Engineer: Which surface of bacterial acyl carrier protein does this nanobody cover?

Target: MEEREIREKVARVVKEKLGVEDDKIVDSAEYVKDLGADSLALVDIAMALEDEFGVKIPDEDINKITTIGATISYIKEHLG

Starting nanobody: DVQLVESGGGLVQPGGSLRLSCAASGRTSGISFYGWFRQAPGKEREFIGAISWRGDKPYYALSEKGRFTISRDNSKNTLYLQMNSLRPEDTAVYYCAARVRLELEGRTENYWGQGTLVTVSS

Co-folded model of the target and the binder:
Amino acid sequence: MEEREIREKVARVVKEKLGVEDDKIVDSAEYVKDLGADSLALVDIAMALEDEFGVKIPDEDINKITTIGATISYIKEHLG
Amino acid sequence: DVQLVESGGGLVQPGGSLRLSCAASGRTSGISFYGWFRQAPGKEREFIGAISWRGDKPYYALSEKGRFTISRDNSKNTLYLQMNSLRPEDTAVYYCAARVRLELEGRTENYWGQGTLVTVSS
Repeated sequence: MEEREIREKVARVVKEKLGVEDDKIVDSAEYVKDLGADSLALVDIAMALEDEFGVKIPDEDINKITTIGATISYIKEHLG
Repeated sequence: DVQLVESGGGLVQPGGSLRLSCAASGRTSGISFYGWFRQAPGKEREFIGAISWRGDKPYYALSEKGRFTISRDNSKNTLYLQMNSLRPEDTAVYYCAARVRLELEGRTENYWGQGTLVTVSS
């Protein structure tokens, strides 16, 4: 899967779960500080990403996907 | 328009077990996720874990892994928290929460129960 497609799918999930505008979805954006997520919203997003990409995101890895960029990197690393 | 009611709290000895319940009622069709949180006196609310509305994939905060189990009875709209090997530091008010899609406003918000007190003491 191309990185561009990964970025598009991640952006769609984040917009659906957080209701943020496209221009807020940049690699450096922090889910909590910049996009208004709380802990429950982060889990909601993580599960949506698992369904979207067919990847597994263990509980301990949720703390690693704190930004949009980290999310994209995580997915690229774990696509099978 | 969603109501959450926790139950099952009480006094329990260290090392004991307790099962909390959270009954959801009202317009539950918009619930996408449930969560358990707790708040000890003088502390900020702490995330314990979450489970999807389907009840098939729980997530846990790392600090509580292995002692607590989140589950859901899909037929009863009831969320559970099984707590084992309880310690005095687990003393807190325990809250359930639901993430609800507000269709008219196009956004998702958390709804909270009133809480149930768990006291772990000799």

Analyst: A mostly helical patch, where the target's hydrophobic Leu40, Val43 and Met47 lie among acidic residues, including Asp44, Glu50 and Asp59, with Lys17 nearby. All structures and outcomes here are computed from modelled interfaces, not measured. Numbering runs sequentially along each chain, without an antibody scheme.

Engineer: What does the nanobody swap R99H do?

Analyst: Arg99 in CDR3 forms a salt bridge with target Asp44, hydrogen-bonds to the Lys17 backbone and rests against Leu40 and Ala41. Histidine ranks lower than the start. It yields no reliable pose, so lost arginine contacts are only a plausible cause.

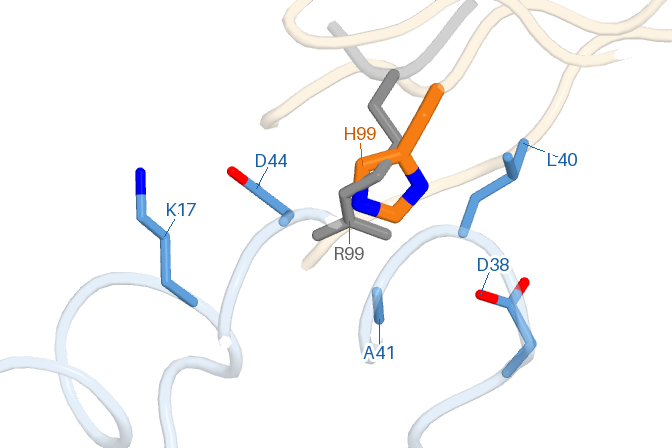
R99H is shown with the old side chain gray, the new one orange and target residues, including Lys17 and Asp44, blue. Throughout, dashed lines are the polar contacts of just the one model drawn; the text goes by what most predictions agree on, which may be fewer bonds.

Engineer: And R99G?

Analyst: This removes the same side chain from target Asp44 and Lys17, and is predicted to impair binding. The pose is again uncertain, though glycine cannot supply a salt bridge. The start remains the working design.

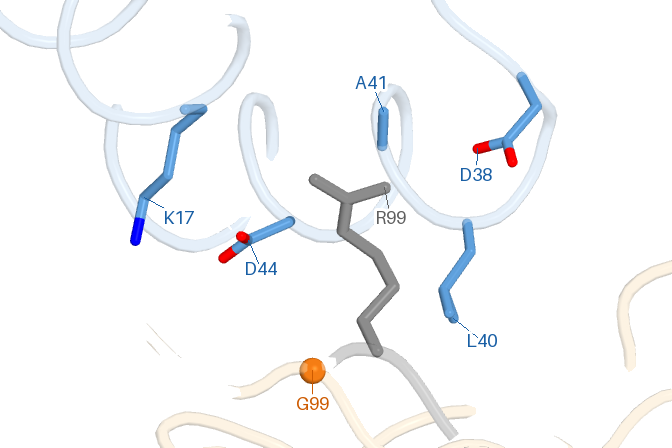
R99G is shown near target Lys17, Leu40 and Asp44.

Engineer: What about S52N/K57R in CDR2?

Analyst: Ser52 has no consistent target contact, while Lys57 touches target Met47 and pairs with Glu50. The variant ranks far higher and becomes the working design. Arg57 keeps those contacts, adding a salt bridge to target Asp59 and a hydrogen bond to the Ile57 backbone. Asn52 finds no steady partner. Arginine's broad charged tip probably helps, but neither swap is isolated.

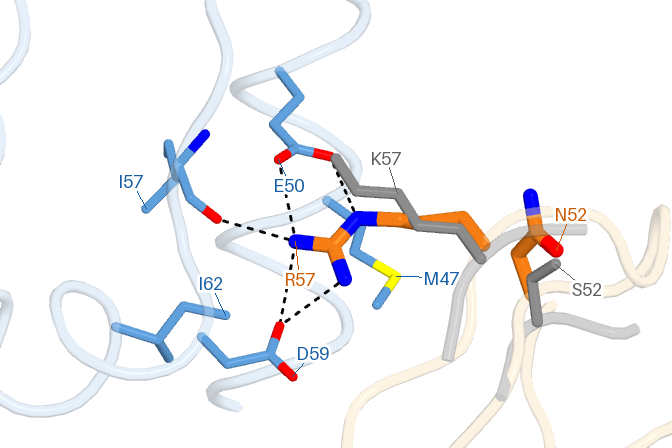
S52N/K57R appears with target Met47, Glu50, Ile57 and Asp59.

Engineer: How does Y34M/R101Y fare?

Analyst: Tyr34 in CDR1 grazes target Leu40, and Arg101 in CDR3 lies against target Glu16. The ranking is essentially unchanged, so neither swap is kept. Met34 has no lasting contact and Tyr101 still meets Glu16, suggesting that little changes at the interface.

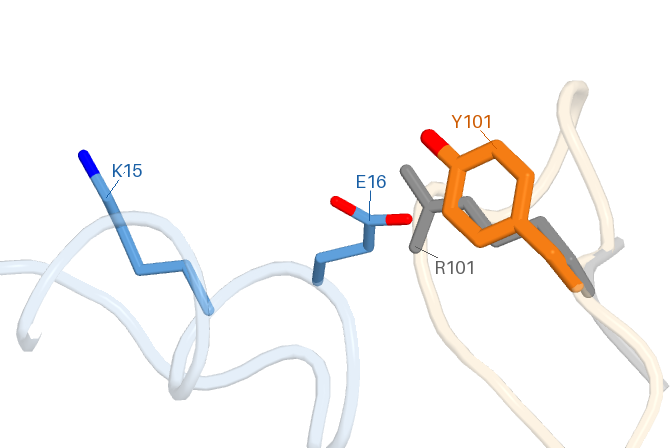
R101Y appears beside target Lys15 and Glu16.

Engineer: What happens with A97Y?

Analyst: Ala97 in CDR3 only brushes target Leu40. With tyrosine, the modelled interface deteriorates. Tyr97 packs against Leu40, but the pose shifts: despite some new polar contacts, binder Phe47 loses target Ser39 and Val43, while binder Arg57 leaves Met47 and nears the target's positive Lys56. The ring may be too bulky here.

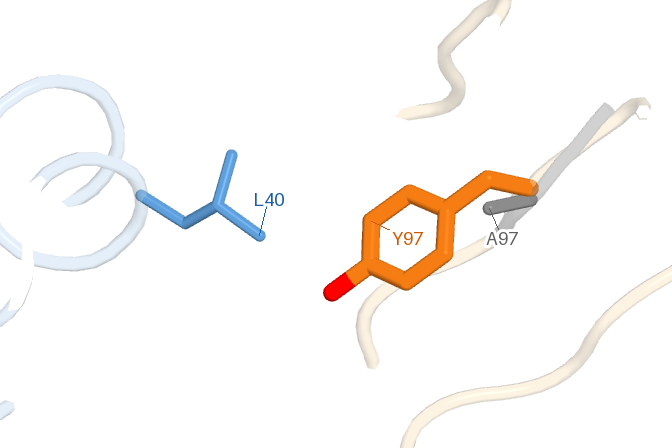
A97Y is shown at target Leu40, with the old binder overlaid on the new pose.

Engineer: And T108Y, further along CDR3?

Analyst: Thr108 hydrogen-bonds to the target's Glu16 backbone and touches Lys17. This step is predicted to improve binding and joins the working design. Tyr108 both packs against Lys17 and hydrogen-bonds to it. Elsewhere, binder Phe37 gains target Ser39 and binder Phe33 loses Leu40. A ring bearing a hydroxyl plausibly suits lysine's hydrocarbon stem and polar groups.

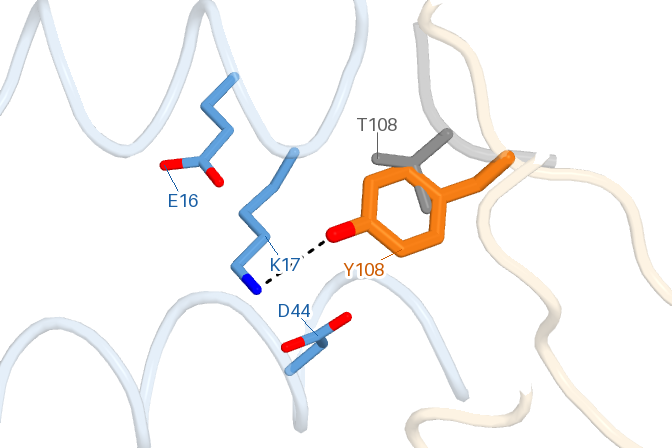
T108Y is drawn with target Glu16, Lys17 and Asp44.

Engineer: What comes of Y34W/Y59L?

Analyst: Tyr34 skims target Leu40, while Tyr59 in CDR2 covers target Val43, Asp59 and Ile62. The pair ranks far lower. Trp34 makes no steady contact, Leu59 exchanges Asp59 for Met47, and binder Phe47 loses Leu40. Removing the Tyr59 ring may be costly, though tryptophan could share the blame.

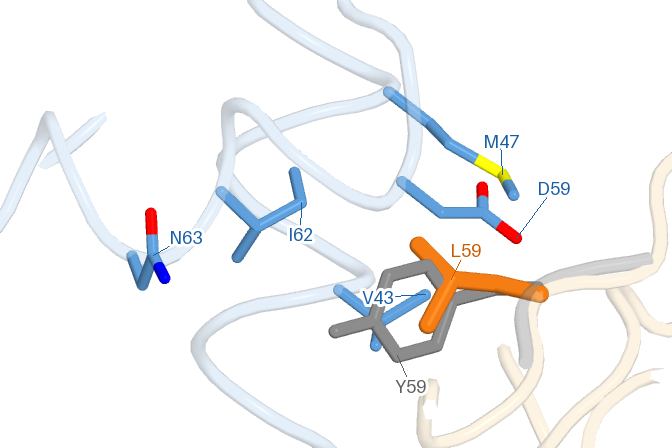
Y59L is drawn with target Val43, Met47, Asp59 and Ile62.

Engineer: How about Y108E?

Analyst: Tyr108 holds target Lys17 through packing and a hydrogen bond. Glutamate is inferior by the score. It forms a salt bridge with Lys17 but also sits near target Asp44, where repulsion may offset that attraction.

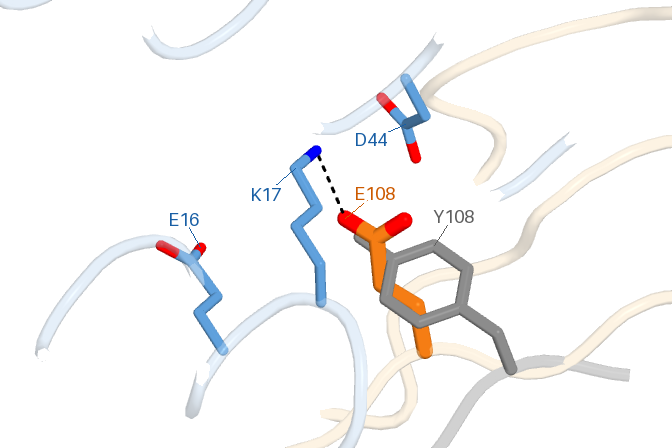
Y108E appears among target Glu16, Lys17 and Asp44.

Engineer: And the opposite charge, Y108R?

Analyst: It replaces the same tyrosine on target Lys17, and ranks lower. Arg108 settles on no target residue, so the loss of tyrosine's contacts is the likely cost.

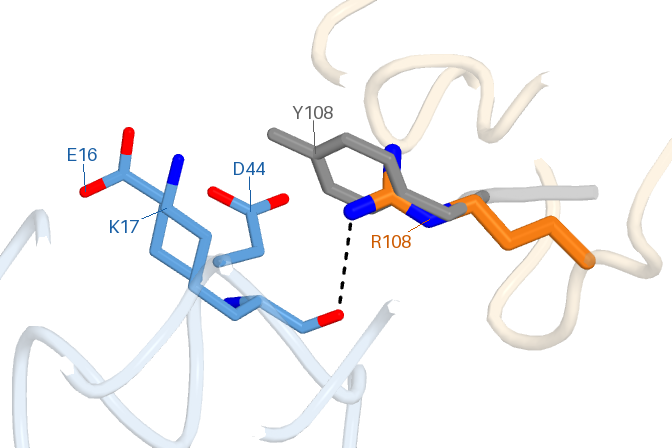
Y108R appears among target Glu16, Lys17 and Asp44.

Engineer: What does R99H do in the current working design?

Analyst: Arg99 still links target Asp44 and the Lys17 backbone. The swap is predicted to impair binding here too. This time histidine has a pose, touching target Leu40, Ala41 and Asp44 without the salt bridge or hydrogen bond. Packing alone apparently cannot replace arginine's reach and charge.

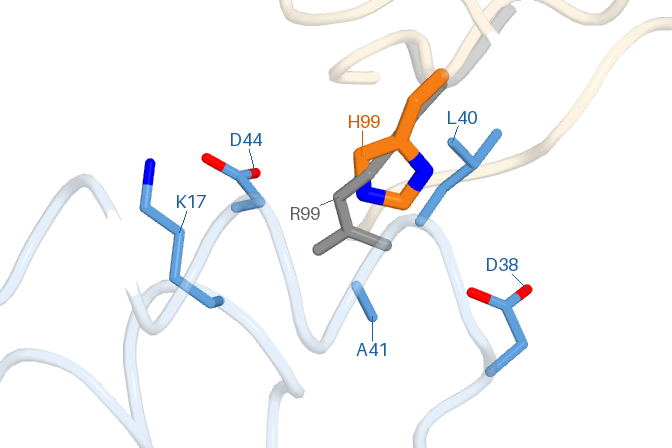
R99H is shown with target Lys17, Leu40, Ala41 and Asp44.

Engineer: What about Y59R/Y108N?

Analyst: Tyr59 lies on target Val43, Asp59 and Ile62, and Tyr108 on Lys17. The modelled interface deteriorates sharply. Arg59 forms salt bridges with target Glu50 and Asp59, and Asn108 hydrogen-bonds to the Lys17 backbone. However, binder Phe33 loses target Val43, and framework Phe37 and Phe47 both lose Leu40. The added salt bridges seem not to repay the lost hydrophobic packing, although the swaps' effects cannot be separated.

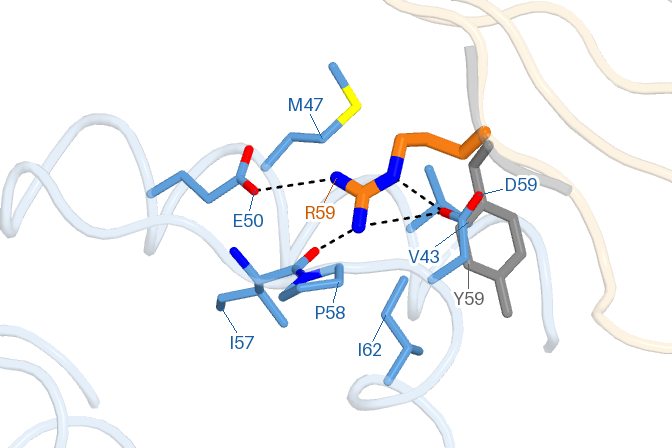
Y59R is shown with target Val43, Met47, Glu50 and Asp59.

Engineer: How does S32D in CDR1 compare?

Analyst: Ser32 lightly touches target Asp44. Aspartate ranks lower. It pairs with target Lys17 but brings negative charge close to Asp44, probably the same conflict that binder Glu108 meets.

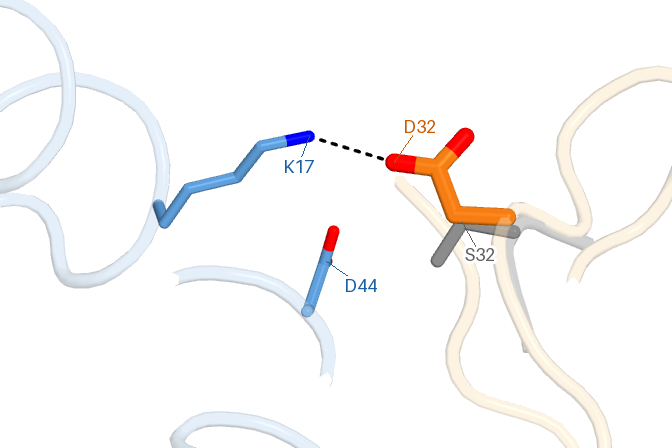
S32D appears with target Lys17 and Asp44.

Engineer: And F33V, next door?

Analyst: Phe33 rests on target Val43, Asp44 and Met47. Valine is superior by the score and enters the working design. Val33 contacts Leu40 and Asp44, and binder Arg54 and Arg101 gain salt bridges to target Asp51 and Glu16 respectively, though binder Phe37 loses Ser39. A smaller side chain may let the surrounding loops settle better.

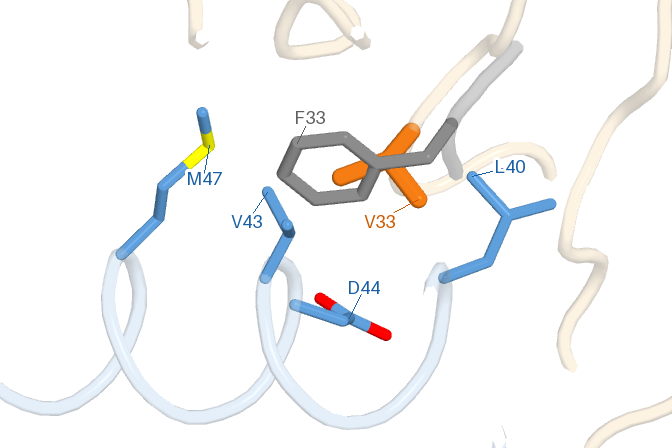
F33V is drawn against target Leu40, Val43, Asp44 and Met47.

Engineer: What does V33I change?

Analyst: Val33 touches target Leu40 and Asp44. Isoleucine ranks about level, so valine stays. Ile33 also reaches target Val43 and Met47, without evident benefit. Either branched side chain seems to fit.

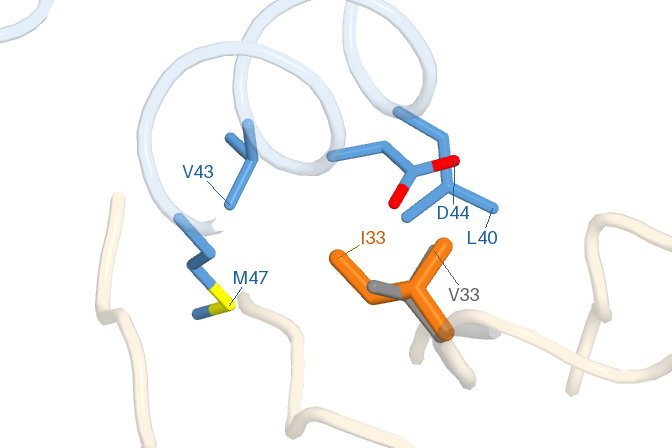
V33I is drawn against target Leu40, Val43, Asp44 and Met47.

Engineer: How does the step N52D/Y108G turn out?

Analyst: Asn52 now grazes target Met47, while Tyr108 lies against target Glu16 and Lys17, hydrogen-bonding to the latter. The pair is predicted to impair binding. Asp52 still grazes Met47, Gly108 hardly reaches Lys17, and binder Arg101 loses its salt bridge to Glu16. Losing tyrosine is the likelier cause, but the added acid may contribute.

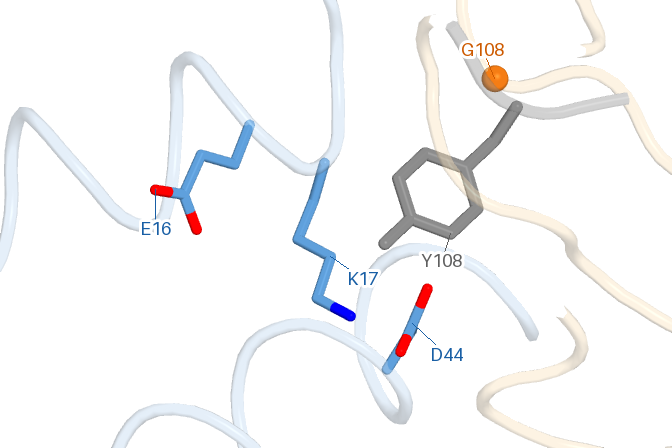
Y108G is shown near target Glu16, Lys17 and Asp44.

Engineer: And A50M?

Analyst: Ala50 in CDR2 has marginal contact with target Leu40 and Val43. Methionine ranks lower. It packs against both, and binder Ser32 gains a hydrogen bond to target Lys17, but binder Val33 loses Leu40. The longer side chain may crowd its neighbours.

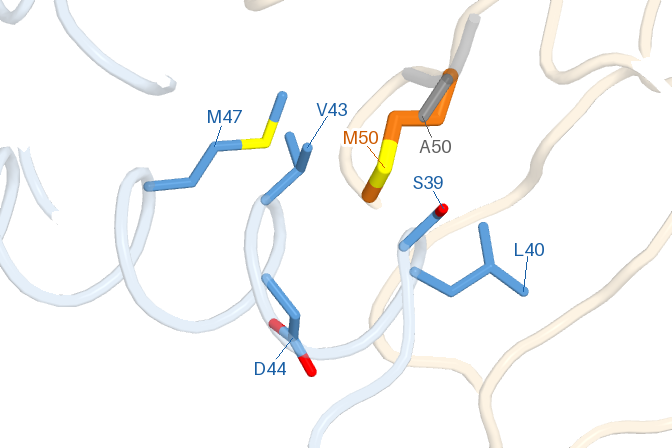
A50M is shown with target Ser39, Leu40 and Val43.

Engineer: Which design ranks highest overall?

Analyst: The one carrying F33V/S52N/K57R/T108Y, which ranks far above the start and has a confidently predicted interface.

Its sequence: DVQLVESGGGLVQPGGSLRLSCAASGRTSGISVYGWFRQAPGKEREFIGAINWRGDRPYYALSEKGRFTISRDNSKNTLYLQMNSLRPEDTAVYYCAARVRLELEGRYENYWGQGTLVTVSS

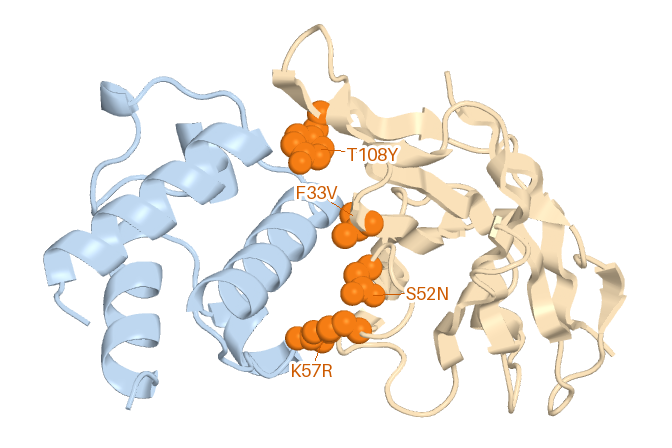
The whole complex shows the target pale blue and the binder pale orange, with the F33V/S52N/K57R/T108Y side chains as orange spheres.

Engineer: So what does this target want from a binder?

Analyst: The predictions favor a hydrophobic centre bordered by well-placed arginines. Binder Phe37, Phe47 and a valine or isoleucine at 33 cover the patch around target Leu40 and Val43. Binder Arg99 links Asp44 to the Lys17 backbone, and tyrosine at 108 suits Lys17. They also favor binder Arg57, spanning target Glu50 and Asp59, and binder Tyr59 over Val43 and Ile62, though that evidence comes from paired swaps.

They disfavor replacing Arg99 with histidine or glycine, adding bulk at binder positions 50 and 97, putting acids at 32 or 108 near target Asp44, and placing arginine at 108. Extra salt bridges appear to be a poor trade when the central packing is lost.